The target is an ENTH domain-containing protein from Pancrustacea, and the sequence used here may be just one domain of it. The site is a mostly helical surface where aliphatic and aromatic side chains lie among polar and charged ones. The binder is a 125-residue nanobody (VHH).

Target sequence: MSTFIRRYAKYINEKAISYRTVAFDFCKVKRGKEDGTLRTMATDQLLKTLPVLQAQLDALLDFDCTANELTNGVINSAFMLLFRDLIRLFACYNDGIINLLEKYFEMNKKQITRVF

Starting nanobody: QVQLVESGGGSVQAGGSLRLSCAASGSTSGIIIMGWFRQAPGKEREGVAALAVLIGYAYYANSVKGRFTVSLDNAKNTVYLQMNSLKPEDTALYYCAAIRFGSGGYPPPTIKYYWGQGTQVTVSA

Predicted complex (target, then binder):
Amino acid sequence: MSTFIRRYAKYINEKAISYRTVAFDFCKVKRGKEDGTLRTMATDQLLKTLPVLQAQLDALLDFDCTANELTNGVINSAFMLLFRDLIRLFACYNDGIINLLEKYFEMNKKQITRVF
Amino acid sequence: QVQLVESGGGSVQAGGSLRLSCAASGSTSGIIIMGWFRQAPGKEREGVAALAVLIGYAYYANSVKGRFTVSLDNAKNTVYLQMNSLKPEDTALYYCAAIRFGSGGYPPPTIKYYWGQGTQVTVSA
């Protein structure tokens, strides 16, 4: 119980920090090549956003739950919400990484050195 | 700190094959992309191929698509570039590159770029 609560609190805190940093919820953005928020994001914003998204995803991937813990109705409900978030975050992350790969090919020397 | 060491360059006749390797060492956790750039004399550096480490997505320049394959050995932190059906136009200095998330304190983490010293590939007619 306390380990589950601690990990859930860690994820919620990362989500709050993320929202203050980028001013949107990664789980609620449009996705896809044509108009996805991360898929079409400009280089300067993308470079600031992806590390924040990675931190949120890392906090969620650090989470586990036993079958015995899932018999608790509150824990089961929280776990299902975390799983939904995981699916959405990973799709958002894929969009951002594909965008970064494409920009990486187009980056000139001046753009690359801005991150050092 | 991430260090990248390329190997496998050399001379080959047109139509031949070469396999480049790039070993990453140091603080390699957090590397999200590894890939290859090249620069021919008098030309701008251009991207060749890259791999998103976590998702396994590979991306290729149009000029090498179908001829070059990028791959990763996670256990060795090594990315490979298999170059087949080589053309004189592929002659260049080939650089390994990596993108890593930097450590962050109170400010969010940043993205860091790392480059190798390069390995020469020469394709004769």

Residues are numbered sequentially along each chain, not by an antibody scheme. Nothing here is measured in a lab: all structures and all effects on binding are computed predictions.

In the starting model, the nanobody's CDR1 rests on target Leu100 and Leu101, and CDR2 covers target residues from Phe90 to Phe105. CDR3 reaches target Leu47, Leu50, Pro51 and Gln54, as well as the stretch from Tyr104 to Phe116. Each round applies swaps to the parent sequence, meaning the best nanobody so far.

## Round 1: A52L/L54Y

The A52L/L54Y variant is predicted to bind the target worse. In the parent, CDR2 Ala52 only grazes target Ile97 and Leu101, while its neighbour Leu54 lies against target Tyr93. With both enlarged, the nanobody finds no reliable placement, so there are no new contacts to compare. Crowding is a possible cause, and the starting sequence remains the parent.

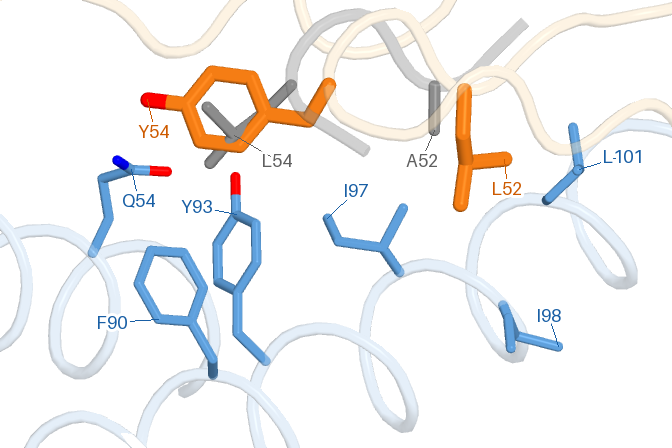
The A52L/L54Y swaps near target Tyr93, Ile97 and Leu101, with old side chains in gray, new ones in orange and target residues in blue. Dashes in these pictures mark polar contacts in a single prediction; a bond that most other predictions lack is treated as absent in the text.

## Round 2: P109Y/Y113N

P109Y/Y113N appears to improve predicted binding greatly. In CDR3, Pro109 touches only target Pro51, whereas Tyr109 also reaches target Ala55 and hydrogen-bonds to target Asp58. The smaller Asn113 gives up Tyr113's contacts with target Met107 and Val115, keeps Tyr104, Ile112 and Phe116, and adds a hydrogen bond to Tyr104. Binder Ile111 also picks up target Phe116.

The new hydrogen bonds may help, though the two swaps cannot be credited separately. Both enter the parent sequence.

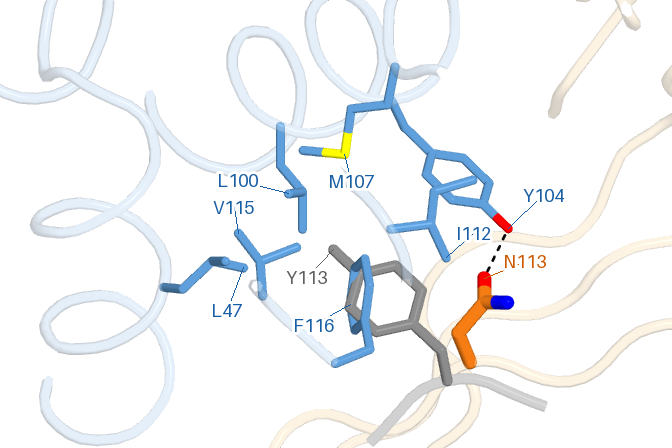
The Y113N swap beside target Tyr104, Met107, Ile112, Val115 and Phe116.

## Round 3: I33L/A52M/A97W/Y109I

The binder is changed by I33L/A52M/A97W/Y109I, and predicted binding is impaired. In CDR1, Leu33 trades target Leu100 for Ile97 while keeping Leu101. Binder Met52 now lies against target Tyr93 and Ile97, and Trp97 in CDR3 adds target Leu101 to the Tyr104 contact that alanine makes. Binder Ile109, however, holds none of the tyrosine's contacts, and Ile111 loses target Phe116. The extra bulk does not pay off in this combination, and the parent stands.

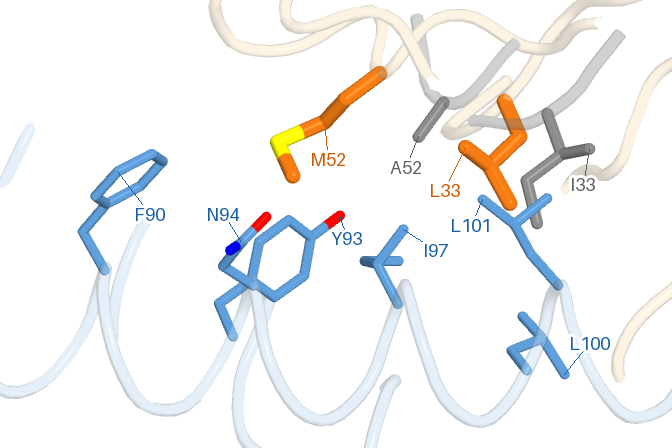
The I33L/A52M swaps facing target Tyr93, Ile97, Leu100 and Leu101.

## Round 4: I32L/Y57A

Upon I32L/Y57A, the complex is expected to form less readily. CDR1 position 32 is only in light contact with either side chain, although leucine no longer brushes target Ile97 and Leu100. The clearer change is in CDR2, where Tyr57 covers target Ile98 and Leu101 and alanine makes no lasting contact. Uncovering that hydrophobic patch is the likelier cost. Neither swap is kept.

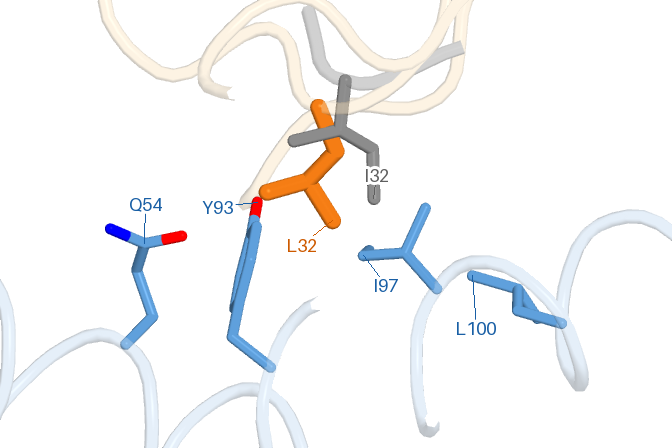
The I32L swap near target Gln54, Tyr93, Ile97 and Leu100.

## Round 5: L54T/Y59M/F101W/N113Y

For L54T/Y59M/F101W/N113Y, the prediction is about the same binding as the parent. Binder Thr54 stays on target Tyr93 and adds a hydrogen bond to it. Met59 in CDR2 covers target Leu101, Glu102 and Phe105 just as tyrosine does. Trp101 in CDR3 keeps phenylalanine's seat on target Leu50, Pro51 and Gln54, with a new hydrogen bond to Gln54.

Binder Tyr113 meets target Val115 and Phe116 but loses the bond to Tyr104, and binder Ile111 slips off target Pro51 and Phe116. Gains and losses may cancel, and the parent is unchanged.

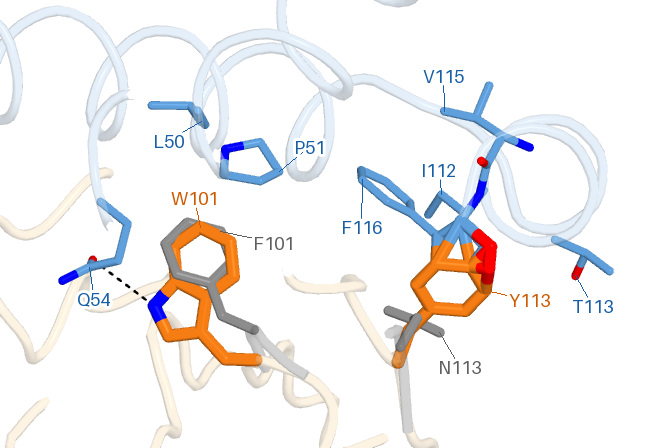
The F101W/N113Y swaps with target Leu50, Pro51, Gln54, Val115 and Phe116.

## Round 6: P108G/N113L

P108G/N113L appears to have no real effect on predicted binding. CDR3 position 108 has no stable contact as proline or glycine, and Leu113 loses everything asparagine has with target Tyr104, Ile112 and Phe116. The nanobody repositions: its Ile33, Ala52 and Leu54 gain target Phe105, Ile97 and Gln54, respectively, while its Phe37, Tyr57 and Tyr59 each shed some contact. The Asn113 hydrogen bond thus seems dispensable when the interface can rearrange. The parent is retained.

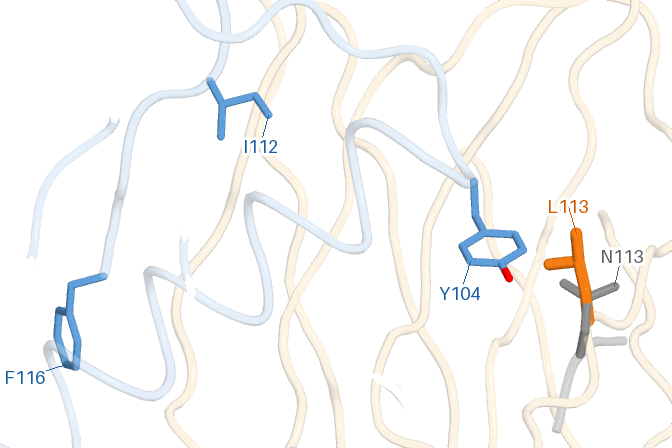
The N113L swap near target Tyr104, Ile112 and Phe116.

## Round 7: A52K/I55Y/F101L/Y106N

The binder is changed by A52K/I55Y/F101L/Y106N, and a severe impairment of binding is predicted. In the parent, CDR2 Ile55 sits on target Phe90, Tyr93 and Asn94, binder Phe101 on target Leu50, Pro51 and Gln54, and CDR3 Tyr106 on target Ile17. The variant has no dependable docked structure, so contacts cannot identify the cause. A long, charged lysine at binder position 52 would plausibly sit poorly beside target Ile97 and Leu101. All four swaps are dropped.

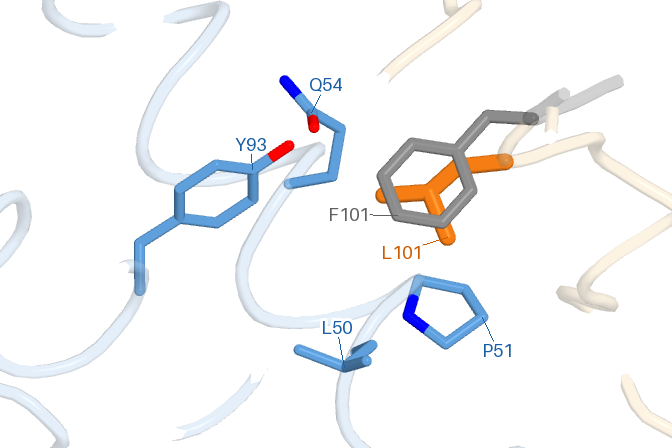
The F101L swap near target Leu50, Pro51, Gln54 and Tyr93.

## Round 8: Y57A/F101L/P108G/N113Q

Upon Y57A/F101L/P108G/N113Q, the modelled complex forms less readily. Binder Ala57 again leaves target Ile98 and Leu101, merely skimming Arg114. Binder Leu101 holds target Leu50 and Pro51 but not Gln54, and Gly108 stays out of contact. Binder Gln113 bonds to the backbone of target Tyr104 but loses Ile112 and Phe116.

The nanobody shifts, and its framework Arg45 gains a salt bridge to target Glu106. That apparently fails to offset the lost aromatic packing, which includes binder Phe37 on target Tyr104 and binder Tyr59 on target Phe105. The parent stays.

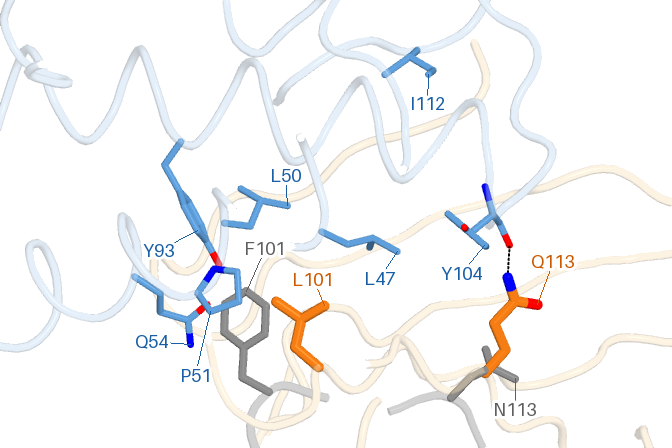
The F101L/N113Q swaps with target Leu50, Pro51, Gln54, Tyr104 and Ile112.

## Round 9: L51N/Y59L/F101H/Y109I

The L51N/Y59L/F101H/Y109I variant is expected to bind about as well as the parent. CDR2 Asn51 loses only a faint touch on target Leu101, and binder Leu59 preserves the packing on target Leu101, Glu102 and Phe105. Binder His101, like tryptophan earlier, keeps target Leu50, Pro51 and Gln54 and hydrogen-bonds to Gln54.

Binder Ile109 just brushes target Pro51 and loses Ala55 and Asp58. Either Tyr109 is not essential or another swap compensates. Nothing is carried forward.

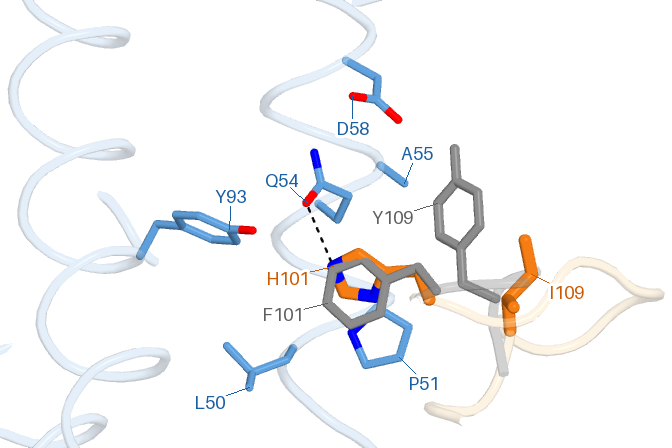
The F101H/Y109I swaps beside target Leu50, Pro51, Gln54, Ala55 and Asp58.

## Round 10: Y59R/N113H

Y59R/N113H appears to strengthen predicted binding. Binder Arg59 keeps tyrosine's packing on target Leu101, Glu102 and Phe105 and adds salt bridges to Glu102 and Glu106. Arginine suits such a spot because its long stem can lie on hydrophobic residues while its charged tip reaches the acids.

Binder His113 reproduces asparagine's contacts, and binder Leu54 comes off target Tyr93. The salt bridges are therefore the likelier source of the gain. Both swaps join the parent sequence.

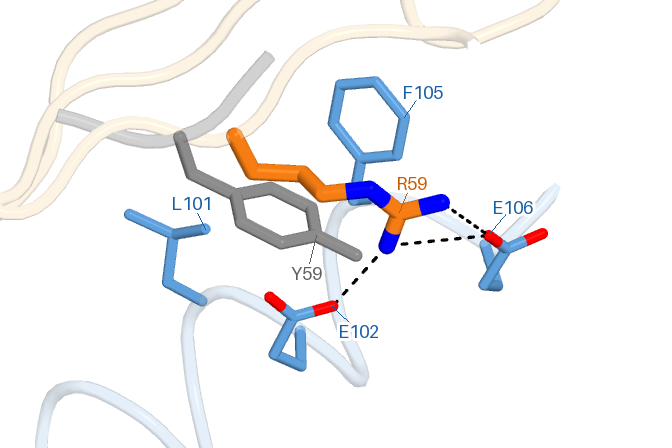
The Y59R swap against target Leu101, Glu102, Phe105 and Glu106.

## Round 11: Y57F/F101L/P107L/I111T

With the binder changed by Y57F/F101L/P107L/I111T, the expected result is weaker binding. In this parent, binder Tyr57 also touches and hydrogen-bonds to target Glu102. Phenylalanine, lacking the hydroxyl, keeps only target Ile98 and Leu101. Binder Leu101 still reaches target Leu50, Pro51 and Gln54, and CDR3 position 107 makes no firm contact as proline or leucine. Binder Thr111 retains target Leu47 and Phe116 but loses Pro51.

The missing hydrogen bond and a polar threonine among hydrophobic residues are both plausible costs. The swaps are discarded.

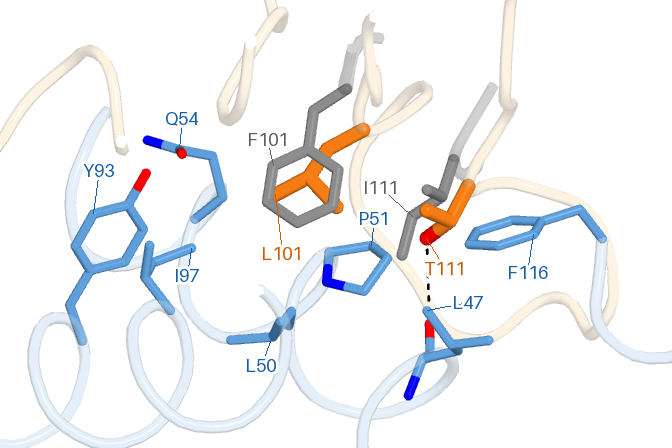
The F101L/I111T swaps with target Leu47, Leu50, Pro51, Gln54 and Phe116.

## Round 12: A97V/I99L/P107R/H113N

Upon A97V/I99L/P107R/H113N, the complex is predicted to form more readily. All four swaps lie in CDR3. Val97 settles against target Tyr104, which alanine hardly reaches in this parent, and Leu99 adds target Leu100 to isoleucine's contacts with Tyr104 and Phe116. Arg107 turns an unengaged position into a salt bridge with target Glu14. Asn113 keeps the hydrogen bond to target Tyr104 but lets go of Ile112.

Nearby, binder Pro108 gains target Ala55, and binder Ile111 trades target Pro51 for Leu50. Snugger packing and the new charge pair may both contribute, and the whole set enters the parent sequence.

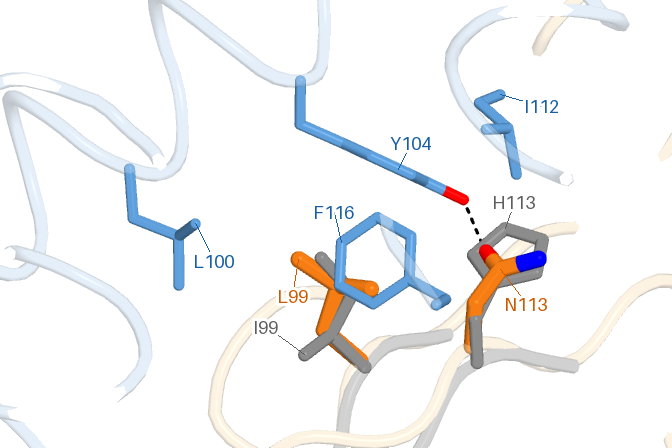
The I99L/H113N swaps beside target Leu100, Tyr104, Ile112 and Phe116.

## Round 13: R59Y/I111F

The R59Y/I111F variant is predicted to bind far worse. Binder Tyr59 packs where arginine does but cannot form the salt bridges to target Glu102 and Glu106. Binder Phe111 adds target Phe116 to isoleucine's Leu47, Leu50 and Leu100. Although binder Tyr109 regains its bond to target Asp58, CDR1 loses target Ile97 and binder Ala50 loses target Leu101. The lost charge pairs probably matter, and the larger ring may also push the nanobody out of place. The parent holds.

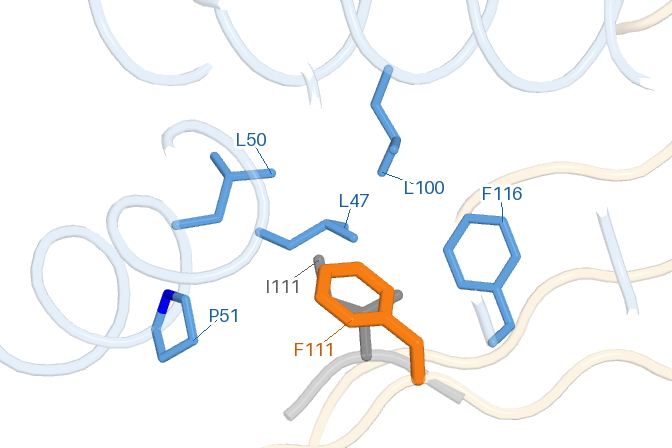
The I111F swap among target Leu47, Leu50, Leu100 and Phe116.

## Round 14: A50F/I55Y/R59L/R107Y

A50F/I55Y/R59L/R107Y appears to impair predicted binding heavily. CDR2 Phe50 adds target Tyr104 to alanine's Leu101 and Phe105, but binder Tyr55 keeps only target Asn94 and Ile98, losing Tyr93 and Ile97. Binder Leu59 still packs but forfeits both salt bridges, and Tyr107 exchanges the bridge to target Glu14 for contact with Ile17 and Val52. Framework Phe37 and Ala61 also leave target Phe105.

Leucine at 59 is tolerated in round 9, but there it replaces tyrosine and has no charge pairs to lose. The parent is kept.

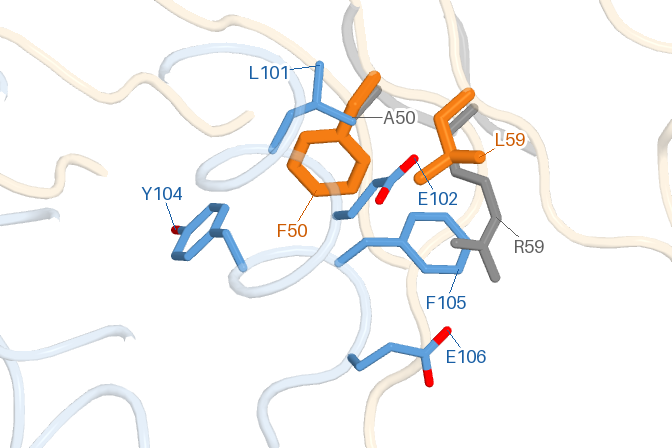
The A50F/R59L swaps facing target Leu101, Glu102, Tyr104, Phe105 and Glu106.

## Round 15: Y57D/R59S

Changing the binder by Y57D/R59S brings a large predicted loss of binding. Binder Asp57 scarcely reaches target Ile98 and Leu101 and loses the bond to Glu102, whose negative charge may repel it. Binder Ser59 keeps only target Leu101. The nanobody moves, with its Ile33 and Ala50 finding target Tyr104 as CDR1 leaves target Ile97. These short side chains seem unable to cover the hydrophobic patch or engage the acids beside it, and neither is adopted.

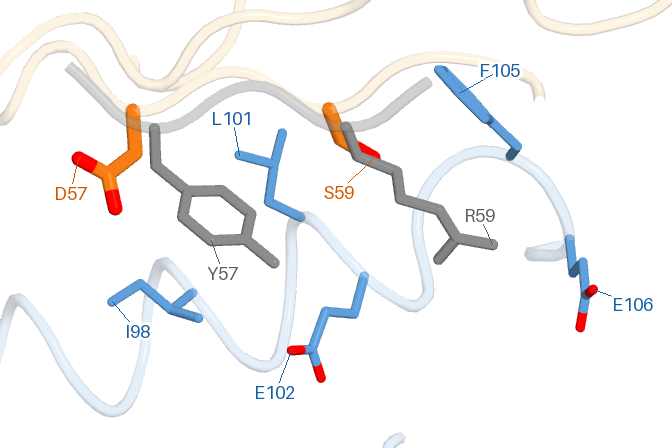
The Y57D/R59S swaps near target Ile98, Leu101, Glu102, Phe105 and Glu106.

## Round 16: I55T/Y57N/F101L/Y109W

Upon I55T/Y57N/F101L/Y109W, the complex is expected to form much less readily. Binder Thr55 and Asn57 make only glancing contacts, where isoleucine and tyrosine together cover target Tyr93, Asn94, Ile97, Ile98, Leu101 and Glu102. The nanobody shifts again. Binder Leu101 keeps phenylalanine's partners, and Trp109 lies on target Pro51 and Ala55, more contact than tyrosine has in this parent. With CDR3 still engaged, the loosened CDR2 is the likelier cause. The parent is left as it is.

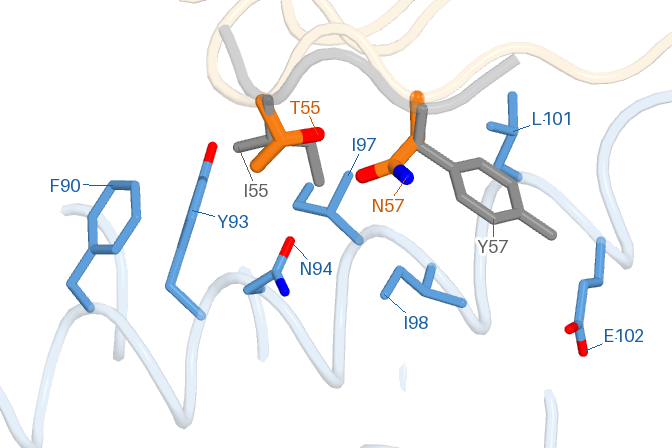
The I55T/Y57N swaps along target Tyr93, Asn94, Ile97, Ile98, Leu101 and Glu102.

## What this target wants

The best design is the round 12 sequence, which differs from the start by Y59R/A97V/I99L/P107R/P109Y/Y113N. It is predicted to bind far better than the starting nanobody, and its interface is modelled with confidence.

Final nanobody: QVQLVESGGGSVQAGGSLRLSCAASGSTSGIIIMGWFRQAPGKEREGVAALAVLIGYARYANSVKGRFTVSLDNAKNTVYLQMNSLKPEDTALYYCVALRFGSGGYRPYTIKNYWGQGTQVTVSA

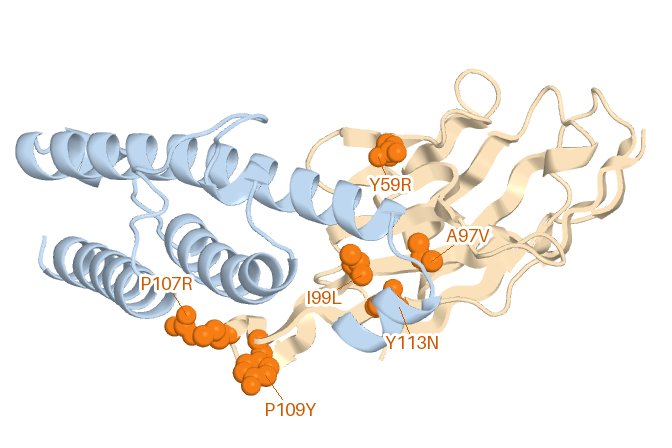
The whole final complex, with the target in pale blue, the binder in pale orange and the side chains that differ from the start as orange spheres.

The predictions favor close hydrophobic cover of target Ile97, Ile98, Leu100, Leu101, Tyr104 and Phe105. In the binder, this comes from Ile32, Ile33, Phe37, Ala50, Ile55, Tyr57, Val97 and Leu99. Tyr57 offers both a ring for packing and a hydroxyl for target Glu102, and every variant replacing it fares worse. Around that core, the predictions favor arginine at binder position 59 for target Glu102 and Glu106, and at 107 for target Glu14.

On target Leu47, Leu50, Pro51 and Gln54, the preferred binder residues are isoleucine at 111 and an aromatic ring at 101. Tryptophan and histidine are tolerated at 101, while leucine appears only in poorer variants. Positions 109 and 113 look more forgiving. Tyr109 and Asn113 arrive together with a large predicted gain, yet each can be replaced in some combinations, and Tyr109 hardly contacts the target in the final model.

The predictions argue against enlarging binder Ala52, replacing Ile55 with tyrosine or threonine, putting short side chains at 57, and giving up Arg59. Because every round combines swaps, these preferences are inferred from recurring patterns, and none is established for a single swap alone.